The starting design was a 126-residue nanobody modelled against a helical face of a DUF2277 domain-containing protein, with all three of its CDR loops in contact.

Target sequence: MCRNIKPLFNFDPPATDEEVRDAALQFVRKLSGTTKPSERNEAAFERAVDSIAACARELLDALETSQPPRNREEVAARARERSAMRFA

Starting nanobody: QVQLQESGGGLVMTGGSLRLSCAVSGRTFSVFAVAWFRQAPGKEREFVSGMGVKSGKTYSADSVKDRFTISRDKTKNTVYLQMNSLKPEDTAVYYCAASTRFIGRTIPDEDNYDYWGQGTQVTVSS

Predicted complex (target, then binder):
């Protein structure tokens, strides 16, 4: 079961390298059907994650918006509230 | 395997200009970032300027960002550091470094670089 990839654009502070790489990792896990590669496949898996992260960072740095930056804590709090209401 | 070779160092007068070159060879398609660092005698090595190879995004230390420009020639696999308005405090050995792992906003962090050139001396005289 793969976690949802969360939006990374237009946050203050901007998306960190760790956040970008984690998104790429989730994508590669989904496509490959595995959470952890075998030793034989580790190099290919890690190269894919790094390459996709680089492309994702390129997109995020190029995007423009007139909207004010979003707050991570506020977005996370609203997501927890929505999840709690669905199970109530 | 990635190999880096710096060139273009030398002696220059205060206010002068110099362009350093970093020739990148080997598995060049695996390089995600290239950066310049420098080390003056008796000082720790410090970040000067770097770039993400895919994005073309550049980063420079505050002390040089108005005077130094990093650029890349994709056809020659060469990264340049154009240094203008040179000062005696710019005197140092300049190193080119490369990473084969993704780095973006942490380009200034020297711990992310696994491949280093041997350095080229830049001396700025008054």

In CDR1, F29 lay against target R47, and F32 against target D50, S51 and A54. In CDR2, K54 and S55 met target A54 and E58, respectively. CDR3 set F102 among target D17, V20, D50, A53, A54 and R57, while binder G104, R105 and T106 made backbone hydrogen bonds with target D17. Nothing was measured: all structures and outcomes here are computed predictions.

The first variant, T106V, scored below the starting design. Valine is similar in shape to threonine but lacks its hydroxyl, so losing a hydrogen bond to target D17 was a plausible cause. The variant could not be placed reliably on the target.

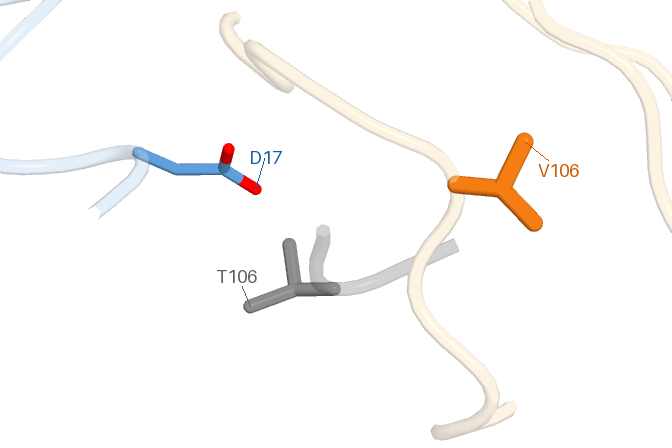
T106V overlaid on the earlier pose near target D17, with the old side chain gray, the new one orange and target residues blue. In every panel, a dashed line is a polar contact in that particular model; the text counts only contacts that most of the models share.

With F29L/S55P/F102L/R105T, the modelled interaction got weaker, and no dependable pose emerged. The replacements removed aromatic rings from target R47 and the patch around A53, and put proline where serine had met target E58. Their effects could not be separated.

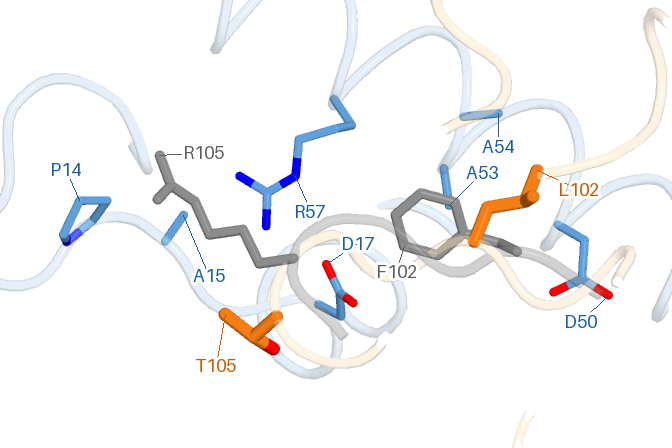
F102L and R105T on the earlier pose, near target D17, D50, A53 and R57.

F29E/F32T/F102L/I103H was expected to be a weaker binder than the start. Binder I103 had only grazed target D17, but the phenylalanines had covered much of the site. Lost aromatic packing was a reasonable inference, although the new contacts remained uncertain.

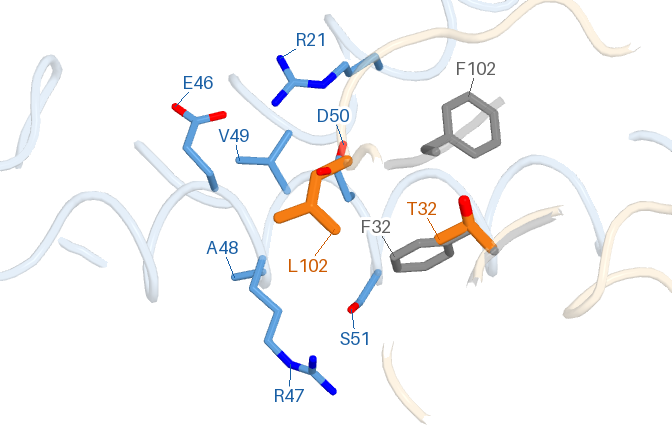
F102L and F32T on the earlier pose, near target R21, R47, D50 and S51.

Computed binding went up with F29D/V31P, which became the parent sequence for subsequent variants. D29 touched target R47 only lightly, but binder S30 gained a backbone hydrogen bond to that arginine and F32 now rested against it. Binder K57 also reached target D61. The acid may have suited the positive charge of R47, or P31, which made no lasting contact, may have shaped the loop.

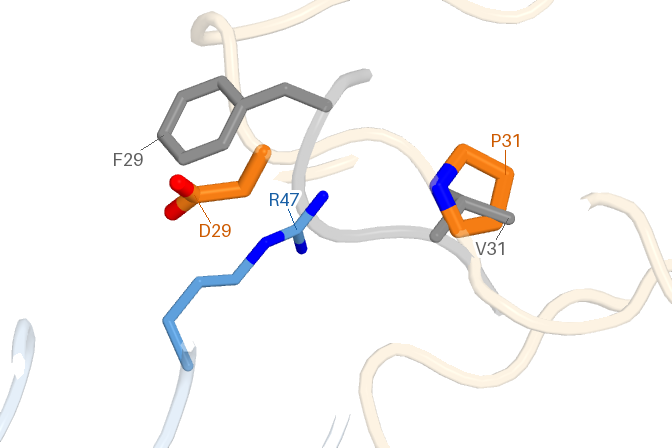
F29D/V31P near target R47, with the old binder laid onto the new pose.

T100L scored about level with the parent sequence and was not kept. Threonine had brushed target D50, and leucine brushed R47 as well without settling against either. Elsewhere, binder K57 left target D61, while binder R101 lost a possibly repulsive approach to target R21.

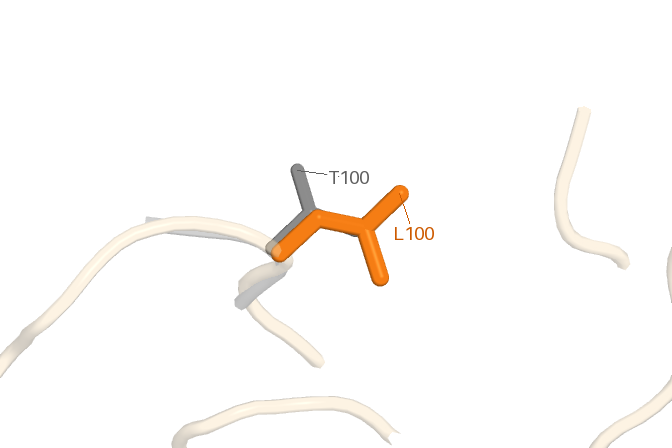
T100L, with no target residue near enough to be drawn.

K54H/F102K made the modelled interaction much weaker. Binder K54 had lain against target A54 and C55, and F102 had covered a partly nonpolar patch bordered by target R57. A flexible, positive lysine probably suited that patch poorly, though there was no trustworthy pose and the histidine may have contributed.

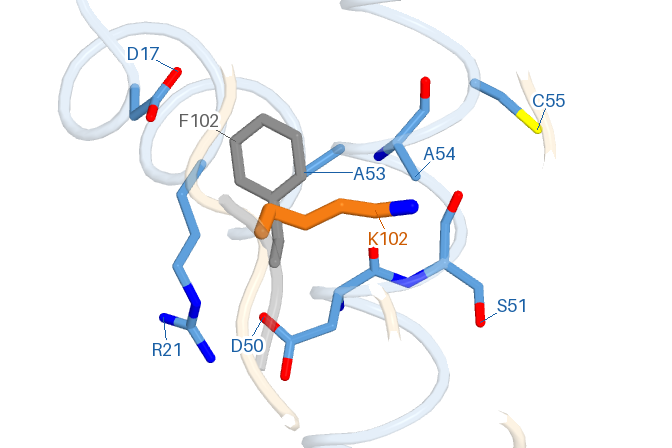
F102K on the earlier pose, near target D17, R21, D50, A53 and A54.

The variant F32H/Y59K/F102G/R105V scored far below the parent sequence. Glycine removed the broad packing surface of F102, and valine could not reproduce the salt bridge from binder R105 to target D61. Histidine also made position 32 more polar, whereas Y59 had hardly engaged the target. With the placement unresolved, no single loss could be blamed.

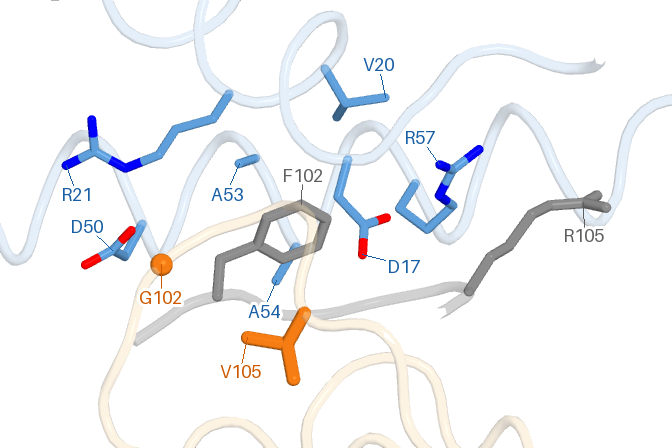
F102G and R105V on the earlier pose, near target D17, V20, D50 and R57.

Computed binding was essentially unchanged by S55H, and serine was retained. Histidine lay against target E58 just as serine had, so the larger side chain found no new partner. Meanwhile, binder F32, K54 and K57 lost touch with target A54, C55 and D61, respectively.

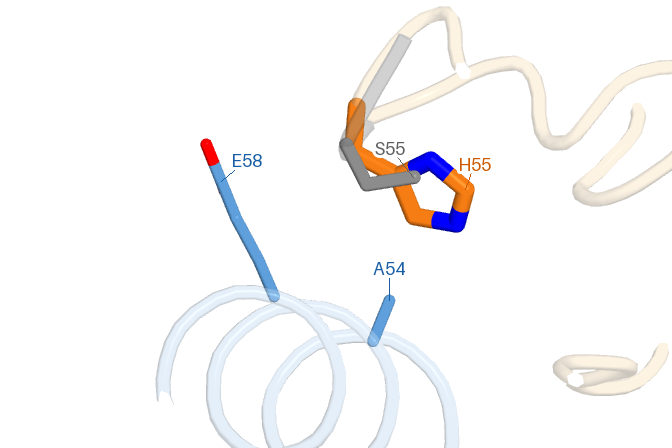
S55H beside target A54 and E58.

F32Y/S55Q/F102Y/T106I was expected to be a much weaker binder. It added hydroxyls to both packing rings, lengthened the side chain facing target E58 and removed the threonine hydroxyl near target D17. Burying unpaired hydroxyls is costly and may have mattered here, but the model gave no reliable geometry to judge by.

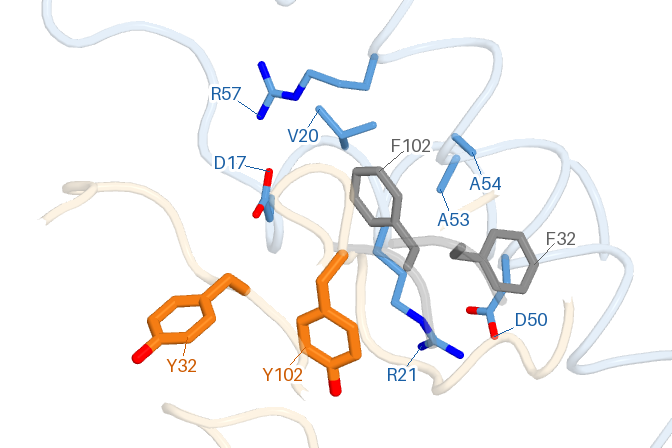
F102Y and F32Y near target D17, V20, D50, A54 and R57.

For F102M/G104A, computed binding went down sharply, and the pose was uncertain. Methionine is hydrophobic but lacks a flat ring. Alanine permits fewer backbone conformations than glycine, which had hydrogen-bonded to target D17. Either replacement could have unsettled CDR3.

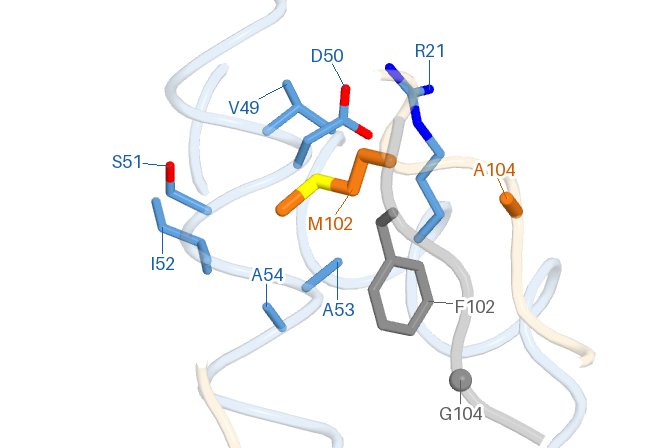
F102M/G104A on the earlier pose, near target R21, D50, A53 and A54.

K54F/R105S scored far below the parent sequence. It put a rigid ring where lysine had met target A54 and C55, and removed the arginine that lay against target P14 and R57 and paired with D61. Crowding or the lost ion pair might have been responsible, but no convincing complex was obtained.

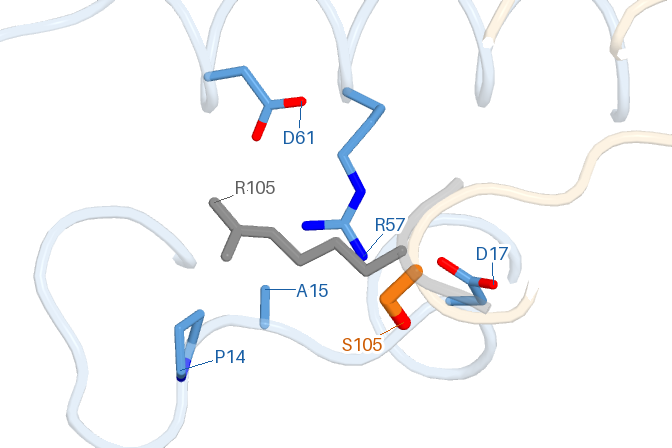
R105S near target P14, D17, R57 and D61.

The modelled interaction got stronger with G52R, which was carried forward. Glycine had made no persistent contact, whereas arginine formed salt bridges with target E58 and D61. Binder S55 gained a hydrogen bond to E58, although binder K57 lost its contact with D61. Reaching these acids, about a helical turn apart, apparently outweighed the approach to positively charged target R57.

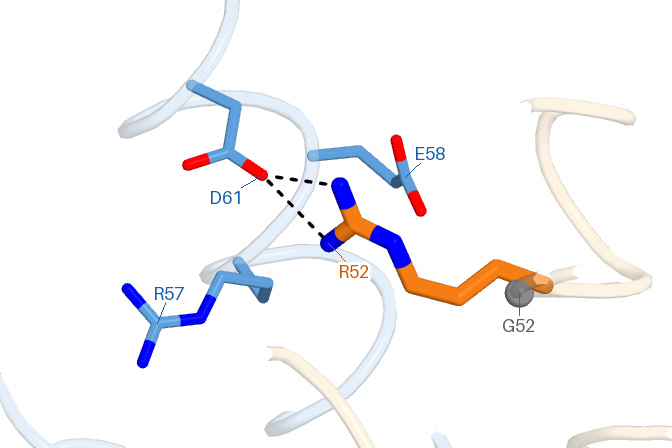
G52R beside target R57, E58 and D61.

G104Y/T106K was expected to be a far weaker binder than this new parent sequence. Both original residues had hydrogen-bonded to target D17. Although lysine could in principle pair with that acid, the variant had no well-defined pose, suggesting that this stretch of loop accommodated added bulk poorly.

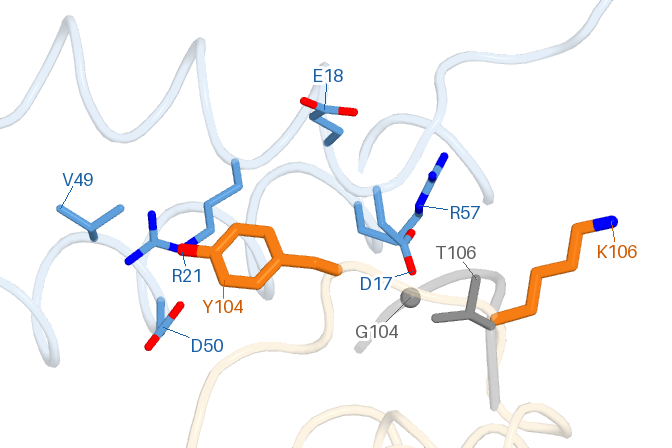
G104Y/T106K on the earlier pose, near target D17, E18, R21 and R57.

S30D/K54L/T100S/F102W scored above the parent sequence and took its place. W102 kept the packing partners of phenylalanine and added target R21, while L54 extended its contact from target A54 and C55 to E58. D30 preserved the backbone hydrogen bond to target R47, and S100 remained peripheral. Binder G104 and T106 lost their backbone bonds to target D17, and R105 left target P14. Broader packing may have compensated, although no replacement was tested alone.

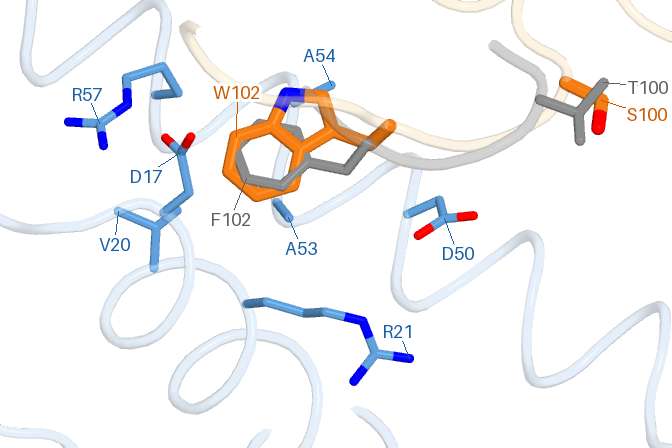
F102W and T100S near target D17, V20, R21, D50 and R57.

With R27M/R105S/T106S/N112A, computed binding went up, and all four replacements were kept. S105 retained the backbone hydrogen bond to target D17 and added a side-chain one. It gave up the salt bridge to target D61 but also removed a positive charge near target R57. Binder M27, S106 and A112 made no lasting contacts. R105S had fared badly alongside K54F, so context probably mattered: the phenylalanine was absent here, and binder R52 now paired with D61.

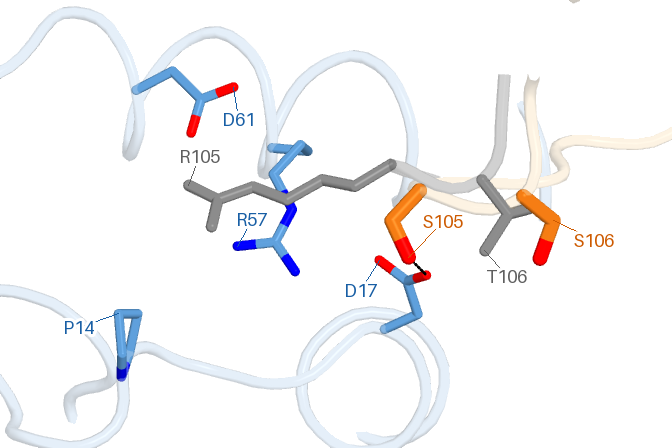
R105S and T106S near target P14, D17, R57 and D61.

F32T made the modelled interaction much weaker and was discarded. The ring had spanned target R47, D50, S51 and A54, a stretch that the small, branched threonine presumably could not cover. No reliable pose was found, but the single replacement tied the loss to position 32.

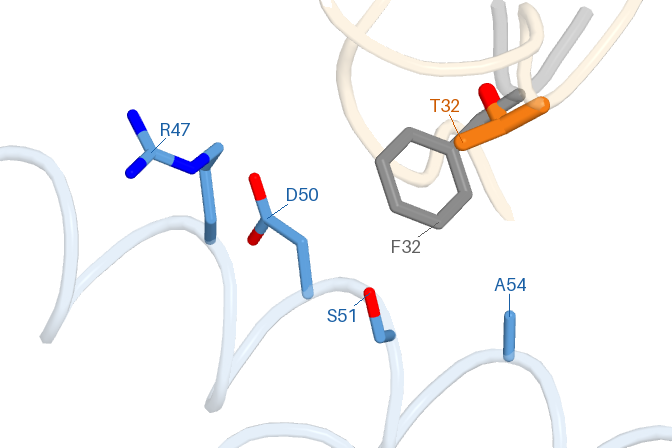
F32T beside target R47, D50, S51 and A54.

The best design therefore carried R27M/F29D/S30D/V31P/G52R/K54L/T100S/F102W/R105S/T106S/N112A. It scored far above the start, and its interface was predicted with confidence.

Final nanobody: QVQLQESGGGLVMTGGSLRLSCAVSGMTDDPFAVAWFRQAPGKEREFVSGMRVLSGKTYSADSVKDRFTISRDKTKNTVYLQMNSLKPEDTAVYYCAASSRWIGSSIPDEDAYDYWGQGTQVTVSS

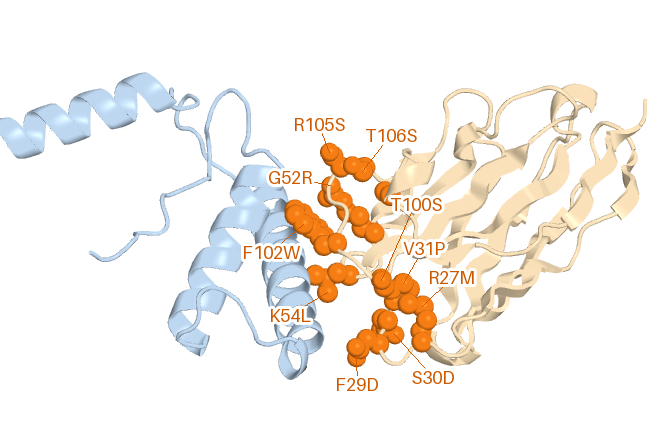
The final complex, with the target pale blue, the binder pale orange and side chains that differ from the start as orange spheres.

Overall, the predictions favored aromatic packing at the centre of the site, with binder F32 over target S51 and A54, and W102 across target V20, A53 and their neighbours. Phenylalanine also served at 102. Every variant with another residue there scored lower, though always alongside other replacements.

Around this centre, the favored side chains complemented the target's charges. Binder D29 formed a salt bridge with target R47 in the final model, beside the backbone bond from D30. Binder R52 paired with target D61, and the never-varied R101 with target E46 and D50. Leucine at binder position 54 covered target A54 and C55, while small hydroxyl side chains at 55 and 105 hydrogen-bonded to target E58 and D17. The clearest single-replacement evidence supported arginine at 52 and phenylalanine at 32. The predictions argued against shrinking the central rings, against removing a hydrogen bond to target D17 without compensation and, less certainly, against adding bulk at binder positions 104 and 106.